Mutating a nanobody against a Luteibacter AraC-like DNA-binding protein

A helical cysteine, surrounded by hydrophobic side chains and glutamates, is the most distinctive residue of this site on the AraC-like DNA-binding protein from Luteibacter. Every structure here, like every gain, loss or tie, was computed rather than measured.

Target sequence: MNESRLPPWARERLQRFIDAHLGRRLAISELASSIGYSESYFFRAFKASFGSTPHAYVLTRRLERACELMLATDDALSDIAVRCGLADQAHFTRRFRRAFDTPPGEWRRRERAVTFPP

Starting nanobody, the first baseline: QVQLQESGGGLVQAGGSLRVSCAASGRSASRYIIAWFRQAPGKEREFLAAMGIFGLTEYGDSVRGRFTISRDYAKNSVDLQLDGLRPEDTAVYYCAAGPPGPGRTRPSDYDYWGQGTQVTVSS

Predicted complex (target, then binder):
């Protein structure tokens, strides 16, 4: 009832598991099972440990992975969204604009010019 | 490329509160995760908290529940609110910036560092 937090080993294992499987559906039961917890205890402990719900955490990691791929590859944004497990390019674009106040394609061109000089 | 400037350090009595701020500027600053570390004399740098580019937060175990990381849009800064301060929280507090990705709790995960701001907690 008071503070319940995941131990360091469980947090690290969960982060690795999530990052390894971002491109596919991740059920709450699957996340809980990866560290041996029941779903109900898992949900509370996850929020206490990560500061967000499992769904919000996974979505944010998918967006971050998409940014990494946008800088590292020439893949089309639609392909990147699918590879990162994002529902569709329109959803990805809306979340991106909210965070950066610019379209993802425009952001990509600007950031690649800085990161990959001639 | 990224310039980081800490502010808000100072002297505070035990039990008090302090807010430290990290202003990040320079080319492509928006693509970086911003984190706070601290270093007490004779100790290694300790991870305190991180703010991801999409707002995901992470906290070190020693400060969870007492320190709160947030983005201040008016100041365009990433702030760390230090509550319930104790003499053992006395340290230089550093702001750091690094690329997104896993493993955000170690100093080696970050490429850019501020000069640090001193926080001193008197008993």
């Amino acid at each position: 009832m008071n503070e319940s937090r995941l131990p360091p080993w469980a947090r690290e294992r969960l982060q690795r598991f999530i990052d390894a499987h971002l491109g596919r559906r991740l059920a709450i039961s699957e996340l809980a099972s990866s560290i041996g917890y029941s779903e109900s205890y898992f949900f509370r402990a996850f929020k206490a440990s990560f500061g967000s719900t499992p769904h919000a955490y996974v979505l944010t990691r998918r967006l971050e992975r998409a940014c990494e791929l946008m800088l590292a590859t020439d893949d089309a944004l639609s392909d990147i969204a699918v590879r990162c497990g994002l529902a569709d390019q329109a959803h990805f674009t809306r979340r991106f604009r909210r965070a950066f106040d610019t379209p993802p394609g425009e952001w990509r061109r600007r950031e690649r010019a800085v990161t990959f000089p001639p | 490329q990224v310039q980081l400037q800490e502010s808000g350090g100072g002297l505070v009595q035990a039990g008090g509160s302090l807010r430290v701020s990290c202003a990040a500027s320079g080319r492509s600053a928006s693509r970086y995760i911003i984190a706070w570390f601290r270093q007490a004399p004779g100790k290694e740098r300790e991870f305190l908290a991180a703010m991801g580019i999409f707002g995901l937060t992470e906290y070190g175990d020693s400060v969870r529940g007492r320190f709160t990381i947030s983005r201040d849009y008016a100041k365009n800064s990433v702030d760390l609110q230090l509550d319930g301060l104790r003499p053992e929280d006395t340290a230089v507090y550093y702001c750091a910036a690094g690329p997104p990705g896993p493993g955000r709790t170690r100093p080696s995960d970050y490429d850019y560092w501020g000069q640090g701001t001193q926080v001193t907690v008197s008993s």

Numbering runs sequentially along each chain, without an antibody scheme. In the starting model, the nanobody's CDR2 covered target C67 and its neighbors, CDR1 reached target E111 and V114, and CDR3 met target E68.

1. The first mutant changed F to P at position 54 and L to K at position 56 in CDR2. F54 had nestled among target T60, L63, E64, C67, F96, A99 and F100, while L56 lay against target Y57, T60 and R61. It came out far behind in the prediction, with no reliable pose. Losing hydrophobic packing probably hurt, though the two mutations could not be judged separately.

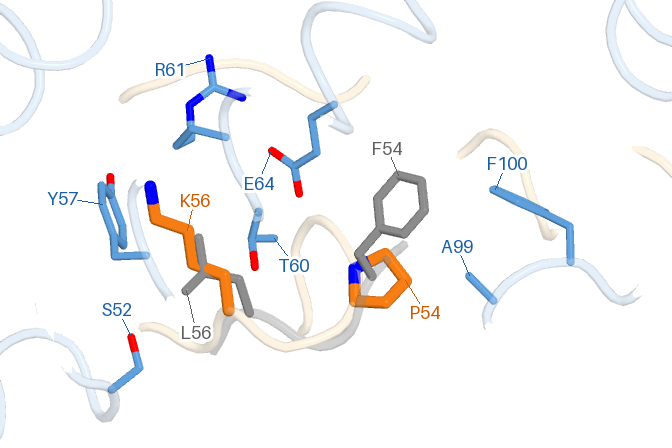
F54P and L56K laid onto the baseline pose near target Y57, E64 and F100, with old side chains gray, new ones orange and target residues blue. Throughout, dashed lines are the polar contacts of just the one model drawn; the text counts only contacts that most of the models share.

2. Next came I to V at position 53, where the isoleucine had touched target E64, C67 and F100. The predicted effect was negative, and the nanobody's placement became uncertain. Valine keeps isoleucine's branching with less reach, which may have fitted this spot poorly.

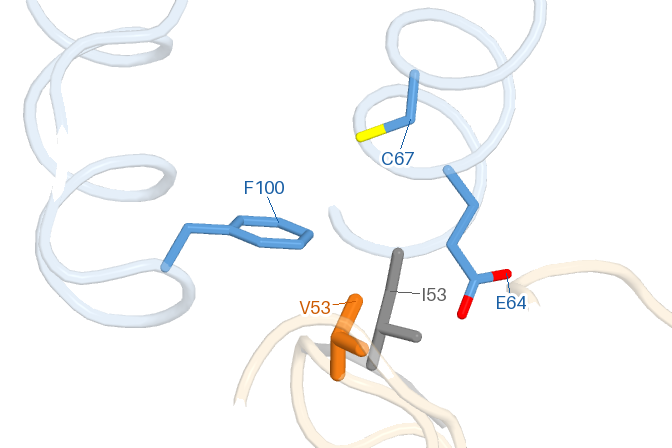
I53V beside target E64, C67 and F100.

3. S to G at position 28 in CDR1 was paired with R to S at position 104 in CDR3. S28 had hydrogen-bonded to target E111, whereas R104 had no consistent partner. The mutant was predicted to bind worse and lacked a dependable pose. Losing the serine hydroxyl or loosening either loop could have been responsible.

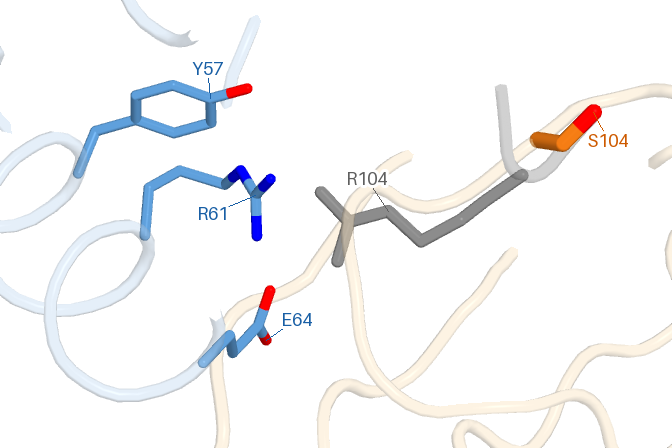
R104S laid onto the baseline pose near target Y57, R61 and E64.

4. I to R at position 33 replaced a CDR1 residue with no lasting target contact. The prediction was essentially unchanged, and the baseline was kept. Arginine found no steady partner either, which probably explained the tie.

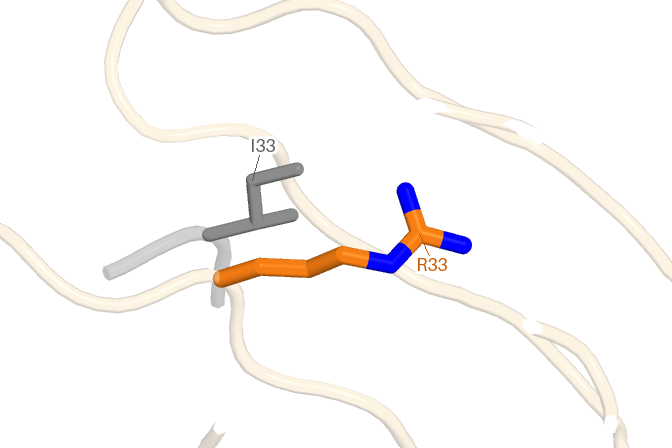
I33R, with no target residue close enough to draw.

5. I to R at position 33 returned alongside I to P at position 53. Only I53 had been in steady contact, with target E64, C67 and F100. The pair came out ahead in the prediction and became the baseline. P53 kept E64 and F100, while R33 stayed unengaged. Since R33 alone had been neutral, proline probably helped, perhaps by stiffening CDR2, although a joint effect remained possible.

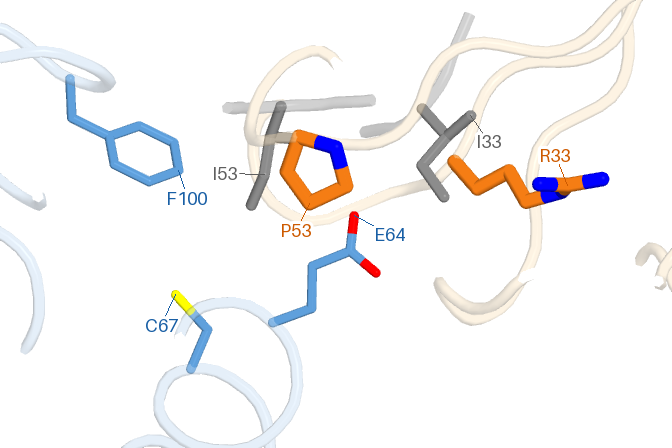
I53P and I33R with target E64, C67 and F100.

6. This mutant combined R to F at position 27, S to A at position 30 and L to V at position 56. R27 had rested on target V114, S30 had touched target F100 and hydrogen-bonded to E111, and L56 had covered target Y57, T60 and R61. The set was computed to be strongly unfavorable. No trustworthy pose emerged, possibly because of the lost hydroxyl or the shorter side chain at 56.

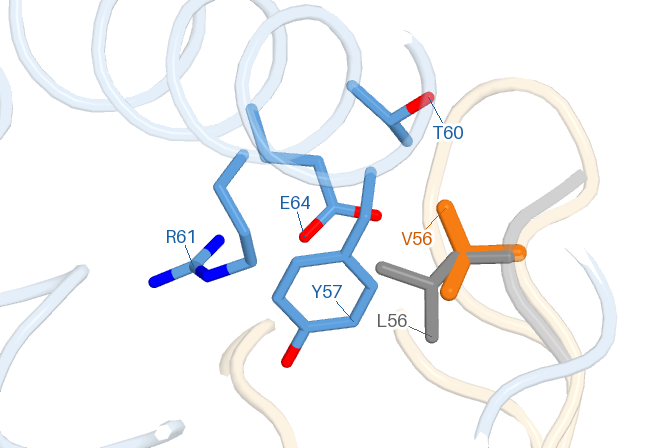
L56V laid onto the baseline pose near target Y57, T60 and R61.

7. R to K at position 27 came with two CDR3 mutations, P to M at position 100 and S to E at position 108. R27 had contacted target V114, P100 had grazed target E64 and E68, and S108 had no regular partner. The predicted effect was large and positive, so all three entered the baseline. K27 retained V114, E108 remained unengaged, and M100 packed against E64 and C67. Methionine's flexible, nonpolar reach toward the cysteine was a plausible cause, but it was never tested alone.

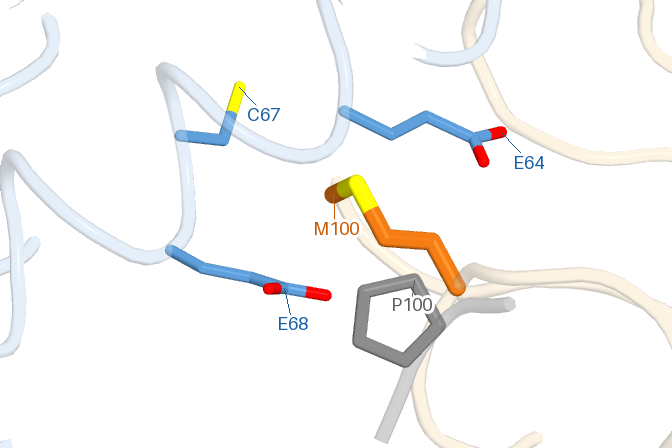
P100M beside target E64, C67 and E68.

8. The next mutations were L to T at position 56, M to H at position 100 and P to W at position 102. L56 had lain on target Y57, T60 and R61, M100 on target E64 and C67, and P102 on target R61. Predicted binding was much worse, with no settled pose. Greater polarity at 56 and 100, or tryptophan's bulk, may have disrupted packing.

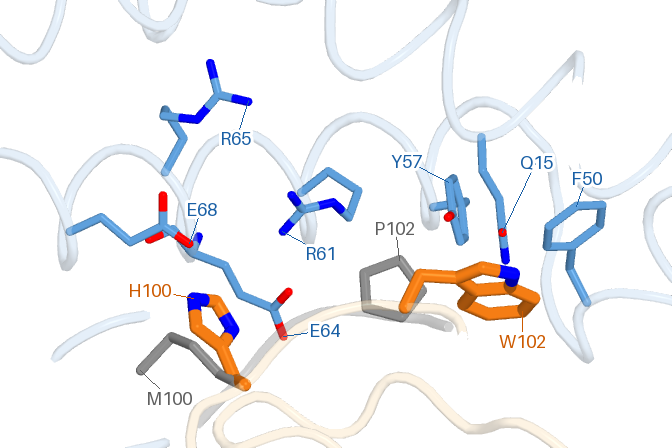
P102W and M100H laid onto the baseline pose near target Y57, R61 and E64.

9. F to Q at position 54 exchanged the ring lying among target L63, E64, C67, F96, A99 and F100 for an amide. This mutant fell far behind in the prediction and could not be placed reliably. As a single mutation, it gave the clearest sign that this largely hydrophobic patch favored a nonpolar ring.

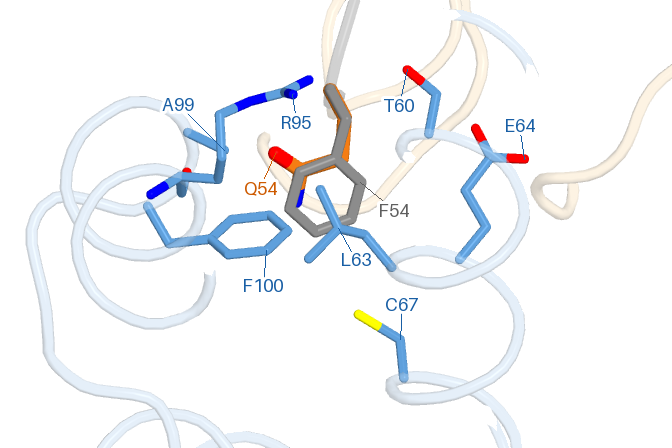
F54Q laid onto the baseline pose near target L63, C67 and F100.

10. T to Y at position 57 altered a CDR2 residue that had only brushed target F50. The predicted effect was strongly negative. The nanobody adopted another pose, in which its new tyrosine had no stable contact. The ring may not have fitted the earlier arrangement, though the contacts did not establish that.

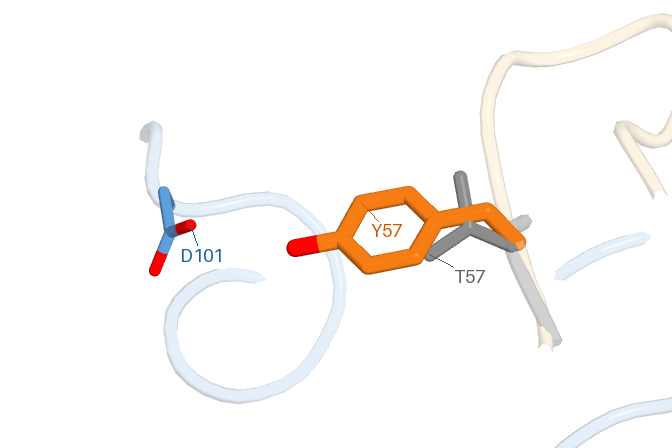
T57Y near target D101, with the old binder laid onto the new pose.

11. R to K at position 31, G to S at position 52 and F to Y at position 54 arrived together. R31 had leaned on target W107 and formed a salt bridge with E111, G52 had skimmed target E64, and F54 had occupied its hydrophobic patch. The mutant was predicted to bind far worse. In an altered pose, K31 lost its partners, S52 still skimmed E64, and Y54 met target E64, C67, E68, L71 and W107, with a backbone hydrogen bond to W107. The cost of burying a hydroxyl or the lost salt bridge might have contributed.

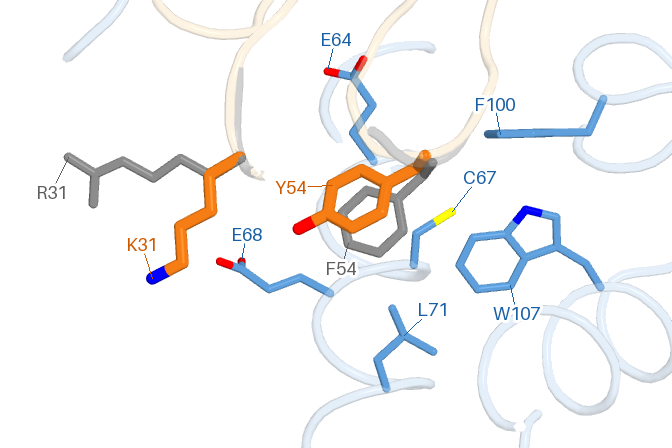
F54Y and R31K near target C67, L71 and W107, with the old binder laid onto the new pose.

12. L to Y at position 56 enlarged the residue facing target Y57, T60 and R61. It was computed to be highly unfavorable, leaving no credible pose. Every mutant replacing this leucine had fared badly, suggesting a preference for its size and nonpolar shape, although only this one isolated the position.

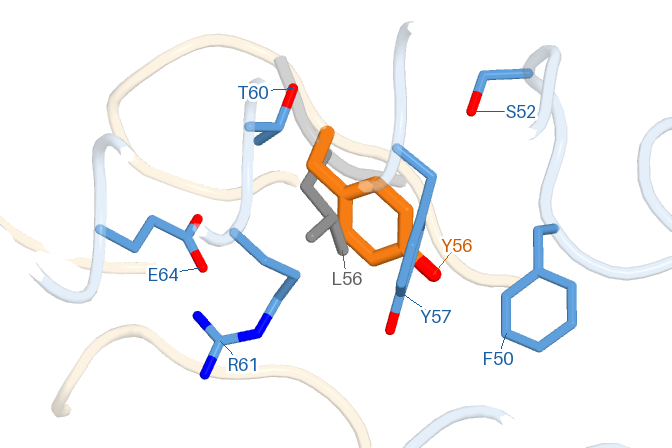
L56Y laid onto the baseline pose near target Y57, T60 and R61.

13. E to Y at position 58 changed a CDR2 residue in faint contact with target Q15. It came out behind in the prediction, even though Y58 hydrogen-bonded to target R11 and the nanobody's G101 backbone gained a bond to target E64. Those contacts did not explain the loss; perhaps the negative charge had suited the nearby target arginines.

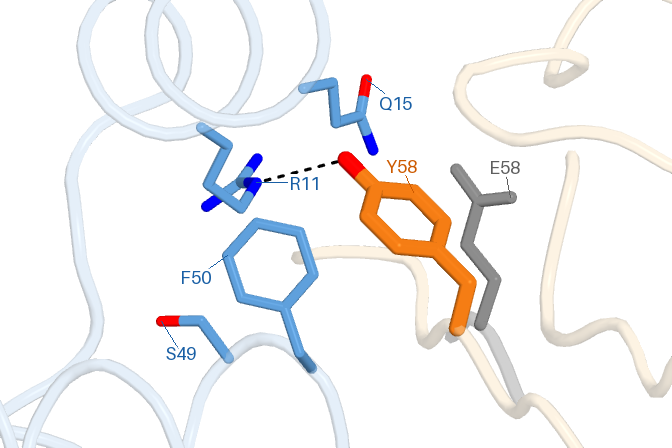
E58Y beside target R11, Q15, S49 and F50.

14. P to Y at position 102 replaced the CDR3 proline resting on target R61. The mutant was predicted to bind better and became the baseline. Y102 packed against target Q15, F50 and Y57 and made a backbone hydrogen bond to Q15. The nanobody's G101 backbone also bonded to target E64, while L56 lost target R61. Aromatic packing and a freer backbone probably outweighed that loss.

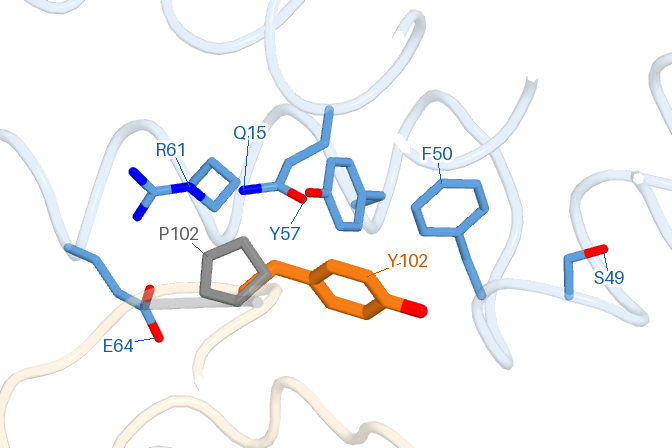
P102Y beside target Q15, F50, Y57 and R61.

15. P to L at position 53 accompanied F to N at position 54. P53 had touched target F100, and F54 had filled its usual patch, with a backbone hydrogen bond to target R95. The predicted effect was severely negative, and the pose was unresolved. Asparagine probably shared glutamine's difficulty at 54, though losing the proline could also have mattered.

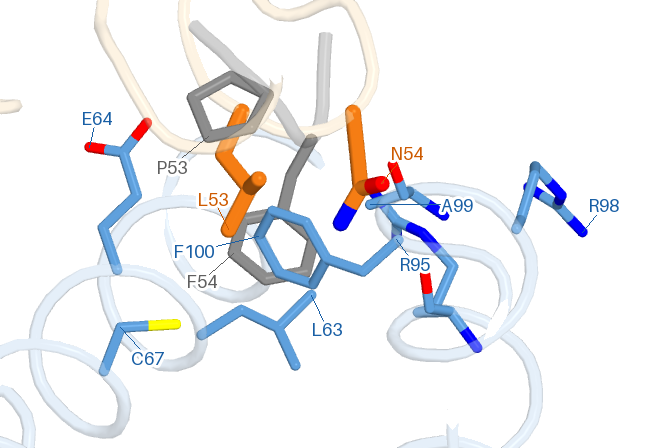
F54N and P53L laid onto the baseline pose near target C67, R95 and F100.

The best design was mutant 14, which came out far ahead of the start in the prediction and had a confidently modelled interface. It carried K27, R33, P53, M100, Y102 and E108.

Final sequence: QVQLQESGGGLVQAGGSLRVSCAASGKSASRYRIAWFRQAPGKEREFLAAMGPFGLTEYGDSVRGRFTISRDYAKNSVDLQLDGLRPEDTAVYYCAAGPMGYGRTRPEDYDYWGQGTQVTVSS

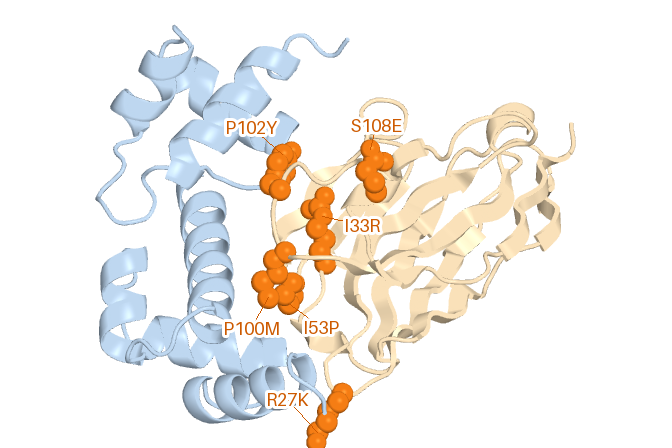
The final complex, with the target pale blue, the nanobody pale orange and side chains that differ from the start as orange spheres.

For this target, the predictions favored a hydrophobic center: phenylalanine at binder position 54 against target L63, C67, F96 and F100, leucine at 56 against target Y57 and T60, and probably proline at 53. In CDR3 they favored tyrosine at 102 beside target F50 and Y57 and, less certainly, methionine at 100 against target C67. Around the edge, the best model kept binder S28 and R31 paired with target E111, and framework D61 in a salt bridge with target R11. The predictions argued against polar replacements at binder position 54, valine at 53, and tyrosine at 56, 57 or 58.